Edits to a minibinder against urease accessory protein UreD

The target is urease accessory protein UreD from Pseudonocardiales.

Target sequence: MTLTAGAATGLSAVDATARLRLVDGRLTWASAPPVVLRRTGPRRVHVVAVGGGPLGGDRLRLRVELGPGERLAVHSAAATVVQPGRDAGAVASCAVEAELAAGSAFDWRPEPTVVCDGAAWEPSVRLDLAEGARARVVEQLVLGRTGQDGGRCAATLRAGVAGAPVLATTTLLDGADPVLTGLGGTGGARSVGTVLVVGPGAPAGEESGDDDAVWARTPLDGPGSLLTALGGTRAVAGVLAREGGAQRPWW

Starting binder sequence: DPAERMQAIFEEEGLSPSNRAELMSLLQFAVDEGSEVFIERSFYLAELIGKQVNDLANESGSARAA

Computed backbone of the complex, before any changes:
């Protein structure tokens, strides 16, 4: 068999779905490289990226199912660095899709994601909460490594409670587009942070601040709130550490 | 031989020791899986990172005539 270098459409993109299930006190999972899952505690799992990427064209997914009353925190083991694929503009995506049964609690807090020059990144989180379920999402995006302007990102968050939507939002970033990074966009900020909390007992107050990074928290149409922070990478990380709650899940 | 090809990329691009270690780990995973896809991704990433590093060095104002 003879292999040829360089495909006409660039590198072979990967399409991978990892699955994670905690039901009746039993945690089971199926990794799908480059998305590898490792149990790191009784109610804690880490996502370990292997094989490089994400690269433009990759379609990655993590499906999470929590049974009634189950609690789980999921983190990533390292920062995610998104790189362009060989095909210009090819989008890399990663979808976290969580089905949260009654009274369950889910915490998604990955390490930051850096969107490199030339990369196009479309991450998404979809939370389907049954009555009494709770969730927290804490994420940070960074435009480019030191010295880069950064690529393009469209980050989507969706949450529904008992079948009723309570949040659907997309955050757009483009390090190479001064319209999106200027006054009409991020205002020259290199990082965006997000804290989403949904469910009973979730903080829902309207607050804002601008001491380290500019941030605002807005109540959802339902129990909970969405906080967005804009600023330098370190400043945004500080807001997320302070406002995103402790590493221990709030349940 | 994928290891020889990767070493050649390291030397040609002048990658740092930490980049070399990370890229060898990626390549080793790909070889262990027998995955041509991940092998090619490792080579692509090594060349891409090398290009990014060289571009930053040139932009830092060091006018290297050589």
């Amino acid at each position: 068999m003879t292999l040829t270098a360089g495909a006409a459409t660039g590198l072979s993109a990967v399409d991978a779905t990892a699955r994670l299930r905690l039901v009746d006190g039993r945690l089971t999972w199926a990794s799908a490289p480059p998305v590898v899952l490792r149990r790191t505690g009784p109610r804690r799992v880490h996502v370990v990226a292997v094989g490089g990427g994400p690269l433009g064209g990759d379609r990655l997914r993590l499906r999470v199912e929590l049974g009634p009353g189950e609690r789980l925190a999921v983190h990533s083991a390292a920062a995610t660095v998104v790189q362009p694929g060989r095909d210009a503009g090819a989008v890399a995506s990663c979808a976290v899709e969580a089905e949260l049964a009654a009274g369950s609690a889910f915490d998604w807090r990955p390490e930051p994601t850096v969107v490199c020059d030339g990369a196009a990144w479309e991450p998404s989180v979809r939370l389907d909460l049954a009555e009494g379920a709770r969730a927290r999402v804490v994420e940070q995006l960074v435009l480019g490594r030191t010295g880069q302007d950064g690529g393009r990102c469209a980050a989507t968050l969706r949450a529904g409670v008992a079948g009723a939507p309570v949040l659907a939002t997309t955050t757009l970033l483009d390090g190479a587009d001064p319209v999106l990074t200027g006054l009409g966009g991020t205002g020259g900020a290199r990082s965006v942070g997000t804290v989403l909390v949904v469910g009973p007992g979730a903080p829902a107050g309207e607050e804002s601040g601008d001491d380290d990074a500019v941030w605002a928290r807005t109540p959802l149409d339902g129990p909970g709130s969405l906080l967005t922070a804009l600023g330098g990478t370190r400043a945004v990380a500080g807001v997320l550490a302070r406002e995103g709650g402790a590493q221990r899940p709030w349940w | 031989d994928p290891a020889e090809r990767m070493q050649a990329i390291f030397e040609e691009e002048g990658l740092s020791p930490s980049n070399r270690a990370e890229l060898m780990s990626l390549l080793q995973f790909a070889v262990d899986e027998g995955s041509e896809v991940f092998i090619e991704r490792s080579f692509y990433l090594a060349e891409l990172i090398g290009k990014q590093v060289n571009d930053l060095a040139n932009e830092s104002g060091s006018a290297r005539a050589a």

All structures and binding outcomes described here are computed predictions, not measurements.

The first variant applies R41->K + L48->Q + E59->Q to the starting binder, the initial incumbent. Binder R41, on helix 3, lies against target V14 and L55, hydrogen-bonds to the G51 and G52 backbone, and forms a salt bridge with D58. Binder L48 meets target Q83 and P84, while loop residue E59 has no stable partner. The combination is computed to be strongly unfavorable, and no reliable bound arrangement emerges. Lysine keeps the charge but probably cannot reproduce arginine's spread of hydrogen bonds, although the polar replacement of L48 may also contribute.

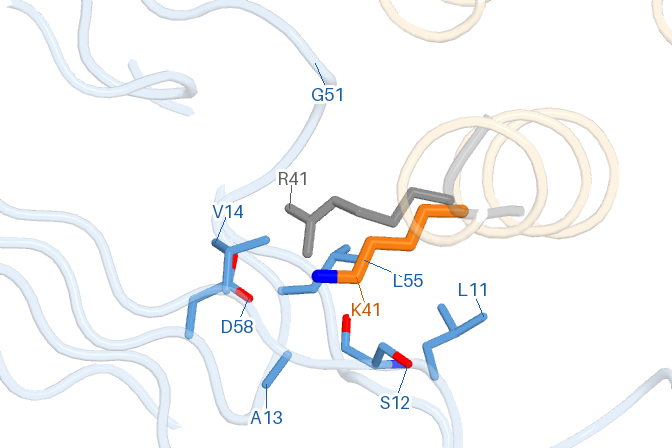
R41->K is overlaid on the earlier pose, with the old side chain gray, the new one orange, and target residues including V14, G51, L55 and D58 blue. The close-ups each come from a single predicted structure, whose polar contacts are dashed; the discussion ignores those that don't recur across predictions.

In L26->S + F38->L + R41->H, the same arginine changes along with two hydrophobic residues. Binder L26, on helix 2, covers target G51 and G52, and F38, on helix 3, contacts target V14, P33, P34 and G51. This variant is also computed to be strongly unfavorable, with the binder's placement uncertain. Smaller side chains may leave the glycine-rich loop uncovered, and histidine is short and mostly uncharged, a poor partner for target D58.

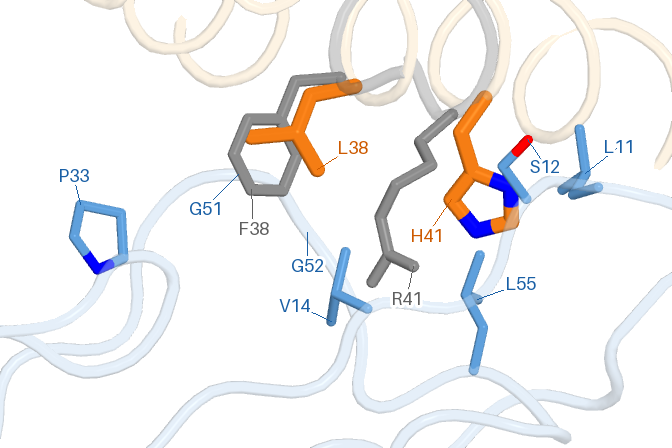
R41->H and F38->L are overlaid on the earlier pose near target V14, P33, G51 and L55.

F38->S + R41->K + Y44->L alters F38 and R41 together with binder Y44, which rests against target L11, L55, G85 and R86 and hydrogen-bonds to the P84 and G85 backbone. The computed result is strongly unfavorable. No dependable complex is available to inspect, but removing two aromatic rings and the arginine plausibly strips helix 3 of much of its contact surface.

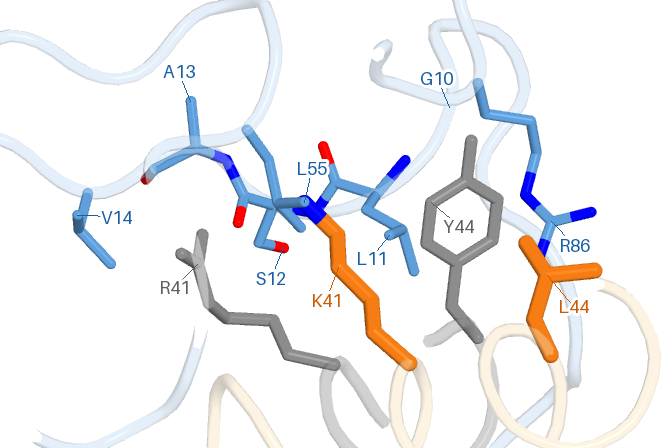
R41->K and Y44->L appear on the earlier pose beside target L11, V14, L55 and R86.

Farther along helix 3, L48->R + Q52->A replaces the leucine lying on target Q83 and P84 and the glutamine that hydrogen-bonds to Q83. The pair is computed to be unfavorable, and its contacts cannot be assigned with confidence. Alanine has no side-chain hydrogen bond to offer, and a charged arginine may fit poorly against proline; either could account for the loss.

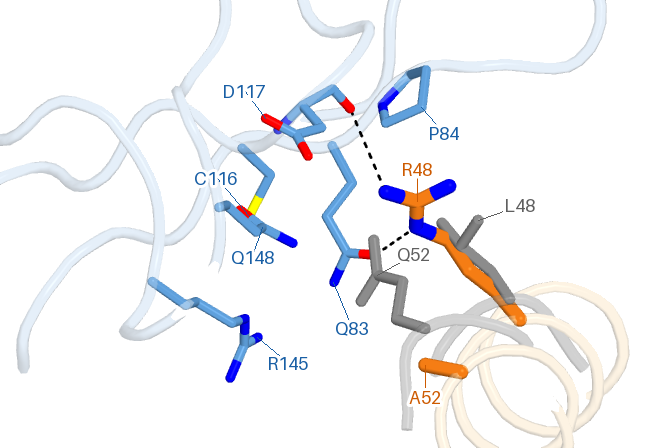
L48->R and Q52->A are shown with target Q83, P84, D117 and R145.

L26->M + F38->H changes the binder leucine over target G51 and G52 and the phenylalanine spanning target V14, P33, P34 and G51. It is computed to be unfavorable, so the starting design remains the incumbent. M26 only grazes target G52. H38 keeps target P34 and G51 and hydrogen-bonds to the G51 backbone, but loses V14 and P33, while binder F29 loses target G51. The added hydrogen bond apparently does not repay the lost packing.

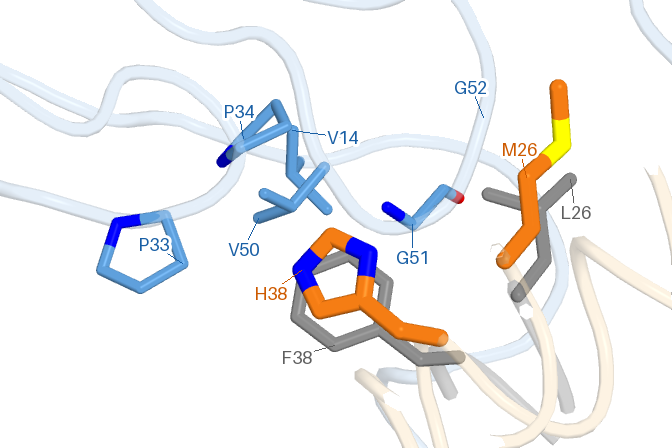
F38->H and L26->M are shown with target V14, P33, P34, G51 and G52.

L56->I + E59->R edits a helix 3 leucine that touches target G147 and the unengaged loop glutamate. This variant is computed to be favorable and becomes the incumbent. I56 reaches both G147 and Q148 of the target, while R59 forms a salt bridge with target D117 and hydrogen-bonds to the G147 backbone. Reversing a negative charge near an aspartate is a plausible benefit, though it cannot be separated from the broader isoleucine contact.

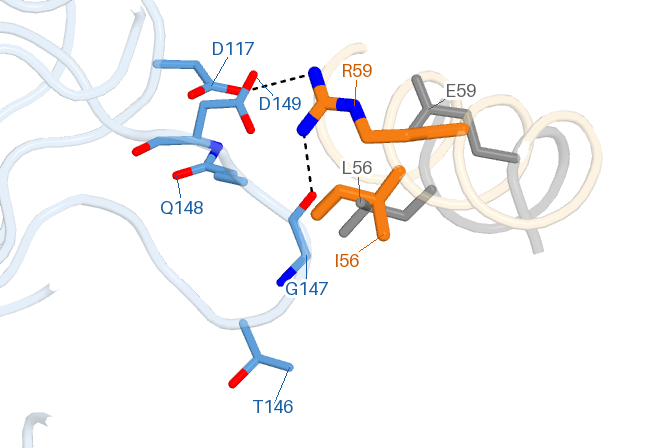
L56->I and E59->R are shown with target D117, G147 and Q148.

On this background, E12->F + F29->Q + Y44->N changes one residue in each binder helix. E12 has no lasting target contact, F29 lies on target V50 and G51, and Y44 spans target L11, L55 and P84 through R86. The set is computed to be strongly unfavorable and yields no trustworthy placement. The smaller, polar amides probably cannot replace the broad surfaces of the two rings.

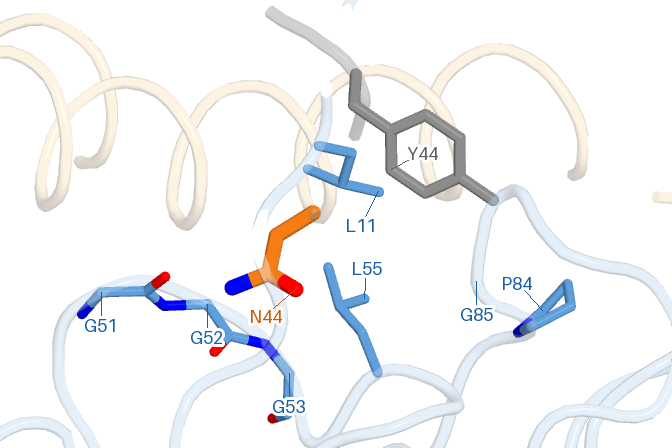
Y44->N is overlaid on the earlier pose among target L11, L55, P84 and G85.

Y44->V + R59->V replaces the tyrosine bonded to the target's P84 and G85 backbone and the arginine paired with target D117. Together the edits are computed to be strongly unfavorable, leaving the bound geometry unresolved. Valine is short and its side chain cannot hydrogen-bond, so polar links at both sites are presumably lost.

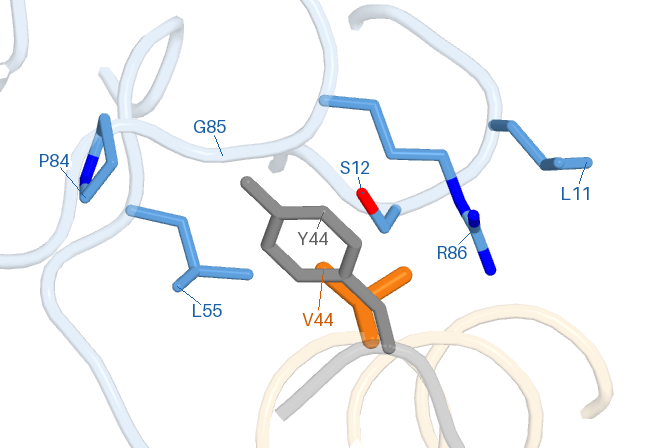
Y44->V is shown with target L11, L55, P84, G85 and R86.

Y44->E + L48->F edits binder residues one helical turn apart, both adjoining target P84, with L48 also touching target Q83. The outcome is computed to be strongly unfavorable, again without a well-defined complex. Glutamate lacks the ring and normally cannot donate a hydrogen bond, while phenylalanine may crowd the space that leucine fills.

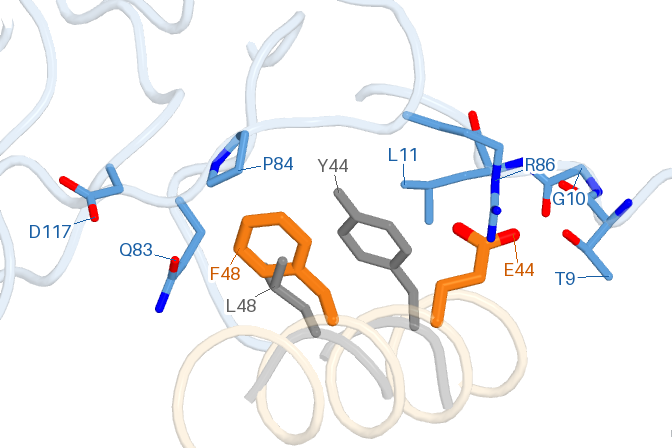
Y44->E and L48->F appear on the earlier pose near target L11, Q83, P84 and R86.

In F29->W + V37->L + V53->N, the original phenylalanine touches target V50 and G51. Of the two helix 3 valines, V37 touches target S12 and V53 has no regular partner. Computed to be favorable, the variant becomes the incumbent. W29 adds target P33, L37 meets target V14, and N53 hydrogen-bonds to target R145, as binder Q52 now also does. The larger ring may cover the nonpolar patch more fully, and the amide offers arginine an acceptor, but no edit is tested alone.

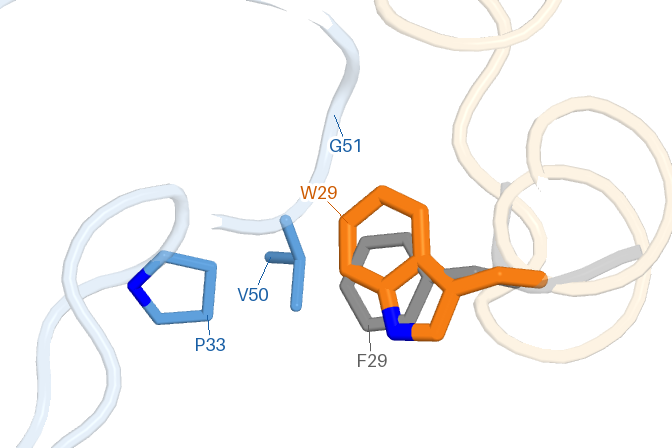
F29->W is shown with target P33, V50 and G51.

Y44->K + N53->K replaces the tyrosine contacting target L55 and P84 through R86, along with the asparagine bonded to target R145. These edits are computed to be strongly unfavorable, and the binder has no convincing position. Both lysines would bring positive charge near target arginines. Since every replacement of Y44 so far accompanies a large decline regardless of charge, loss of the tyrosine itself is the more general explanation.

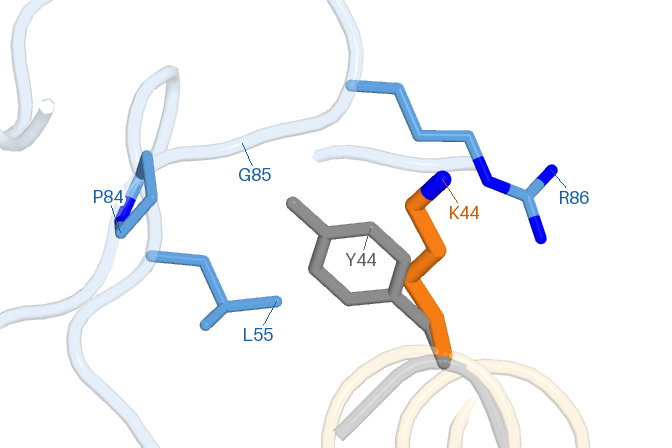
Y44->K is overlaid on the earlier pose beside target L55, P84, G85 and R86.

N19->E + L26->I + R64->V changes the leucine on target G51 and G52 and two binder residues without steady contacts, N19 on helix 2 and R64 in the terminal loop. The combination is computed to be favorable, and all three edits pass into the incumbent. I26 retains both glycines, E19 only brushes target R145, V64 remains unengaged, and binder L37 loses target V14. These contacts do not clearly explain the gain.

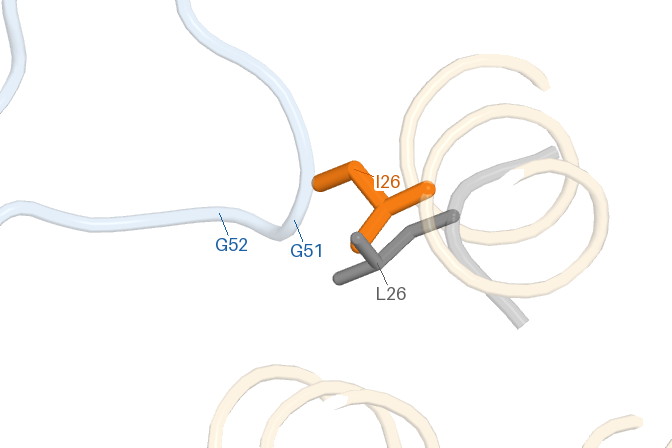
L26->I is shown with target G51 and G52.

A3->E + A21->V alters alanines on binder helices 1 and 2, neither in regular contact with the target. The effect is computed to be neutral, and the incumbent stands. Neither new side chain engages the target, which probably explains the lack of change.

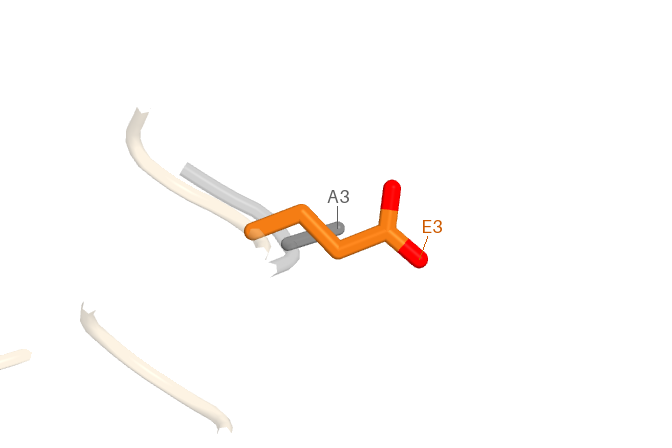
A3->E is shown with no target residue close enough to draw.

In E40->Q + F43->I + V64->S, only binder E40 starts with a contact, a marginal one to target L11. This variant is also computed to be neutral and is not retained. Q40 still skims L11, and I43 and S64 make no persistent contact. Binder E19 gains a salt bridge with target R145, without evident net benefit.

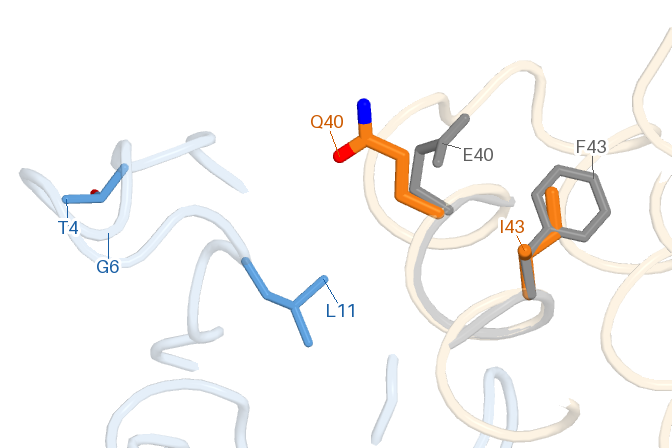
E40->Q and F43->I are shown with target T4, G6 and L11.

L37->I + E40->K + R59->Y edits the leucine now resting on target S12, the glutamate near target L11 and the arginine paired with target D117. The computed outcome is neutral, leaving the incumbent in place. I37 keeps S12, K40 grazes target G10 and L11, and Y59 has no stable partner. Meanwhile, binder E19 pairs with target R145, and binder R41 hydrogen-bonds to the target S12 backbone. Either these gains offset the lost D117 salt bridge, or that bridge contributes little.

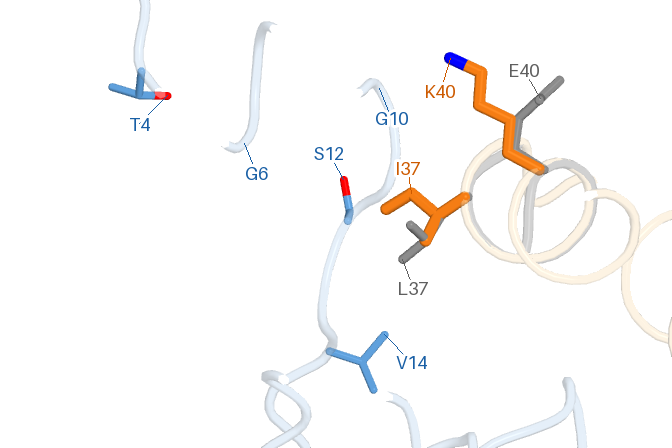
L37->I and E40->K are shown with target G10, S12 and V14.

Y44->Q + L48->I + S62->T replaces the tyrosine engaging target L11, L55, P84 and G85, the leucine on target Q83 and P84, and an unengaged loop serine. It is computed to be unfavorable, and the binder shifts on the target. Q44 hydrogen-bonds to target S12 instead, I48 preserves the leucine's contacts, and T62 remains free. Binder E19 pairs with target R145, but binder R41 and L45 lose packing against target L11 and L55, respectively. This pattern suggests that the tyrosine helps hold helix 3 in position.

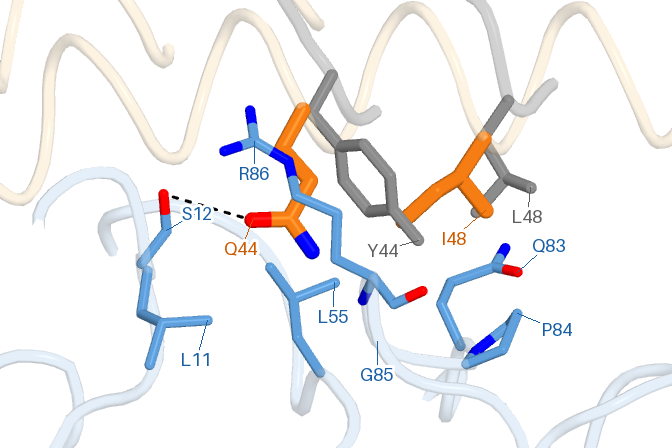
Y44->Q and L48->I are shown with target L11, S12, L55, Q83 and P84.

The best design overall carries N19->E + L26->I + F29->W + V37->L + V53->N + L56->I + E59->R + R64->V. Relative to the start it is computed to be strongly favorable, and its interface is predicted with confidence.

Final binder sequence: DPAERMQAIFEEEGLSPSERAELMSILQWAVDEGSELFIERSFYLAELIGKQNNDIANRSGSAVAA

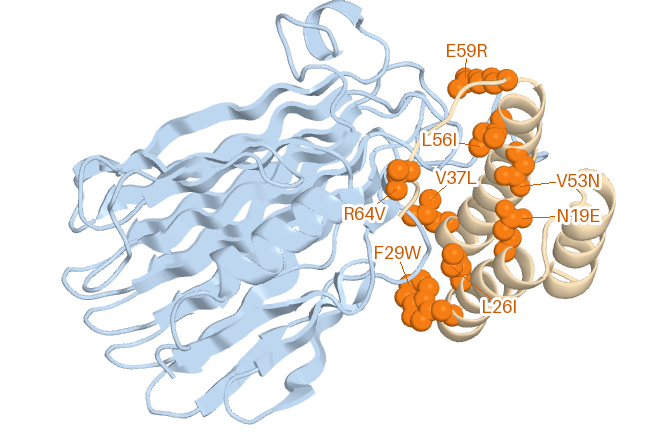
The final complex is shown with the target pale blue, the binder pale orange, and side chains that differ from the start as orange spheres.

The predictions favor a binder that preserves the central face of helix 3. This means an aromatic F38 against target V14, P34 and G51, an arginine at 41 linking target D58 to the glycine loop backbone, and a tyrosine at 44 that covers target L11 and L55 while hydrogen-bonding to the P84 and G85 backbone. Aliphatic L45, which is never edited, and L48 complete this face near target Q83. On helix 2, the favored side chains are a branched hydrophobic one at 26, over target G51 and G52, and a large aromatic one at 29, over target P33, V50 and G51.

Toward the binder's C terminus, the predictions favor amides at 52 and 53 facing target R145, with Q52 also reaching target Q83, and isoleucine at 56 against target G147 and Q148. Arginine at 59 complements target D117 but appears replaceable, and binder positions 37 and 40 tolerate the substitutions tried. Because edits always come in groups, these individual roles remain inferences. The predictions weigh most consistently against replacing F38, R41 or Y44, and against trading hydrophobic coverage of the target's loops for smaller or more polar side chains.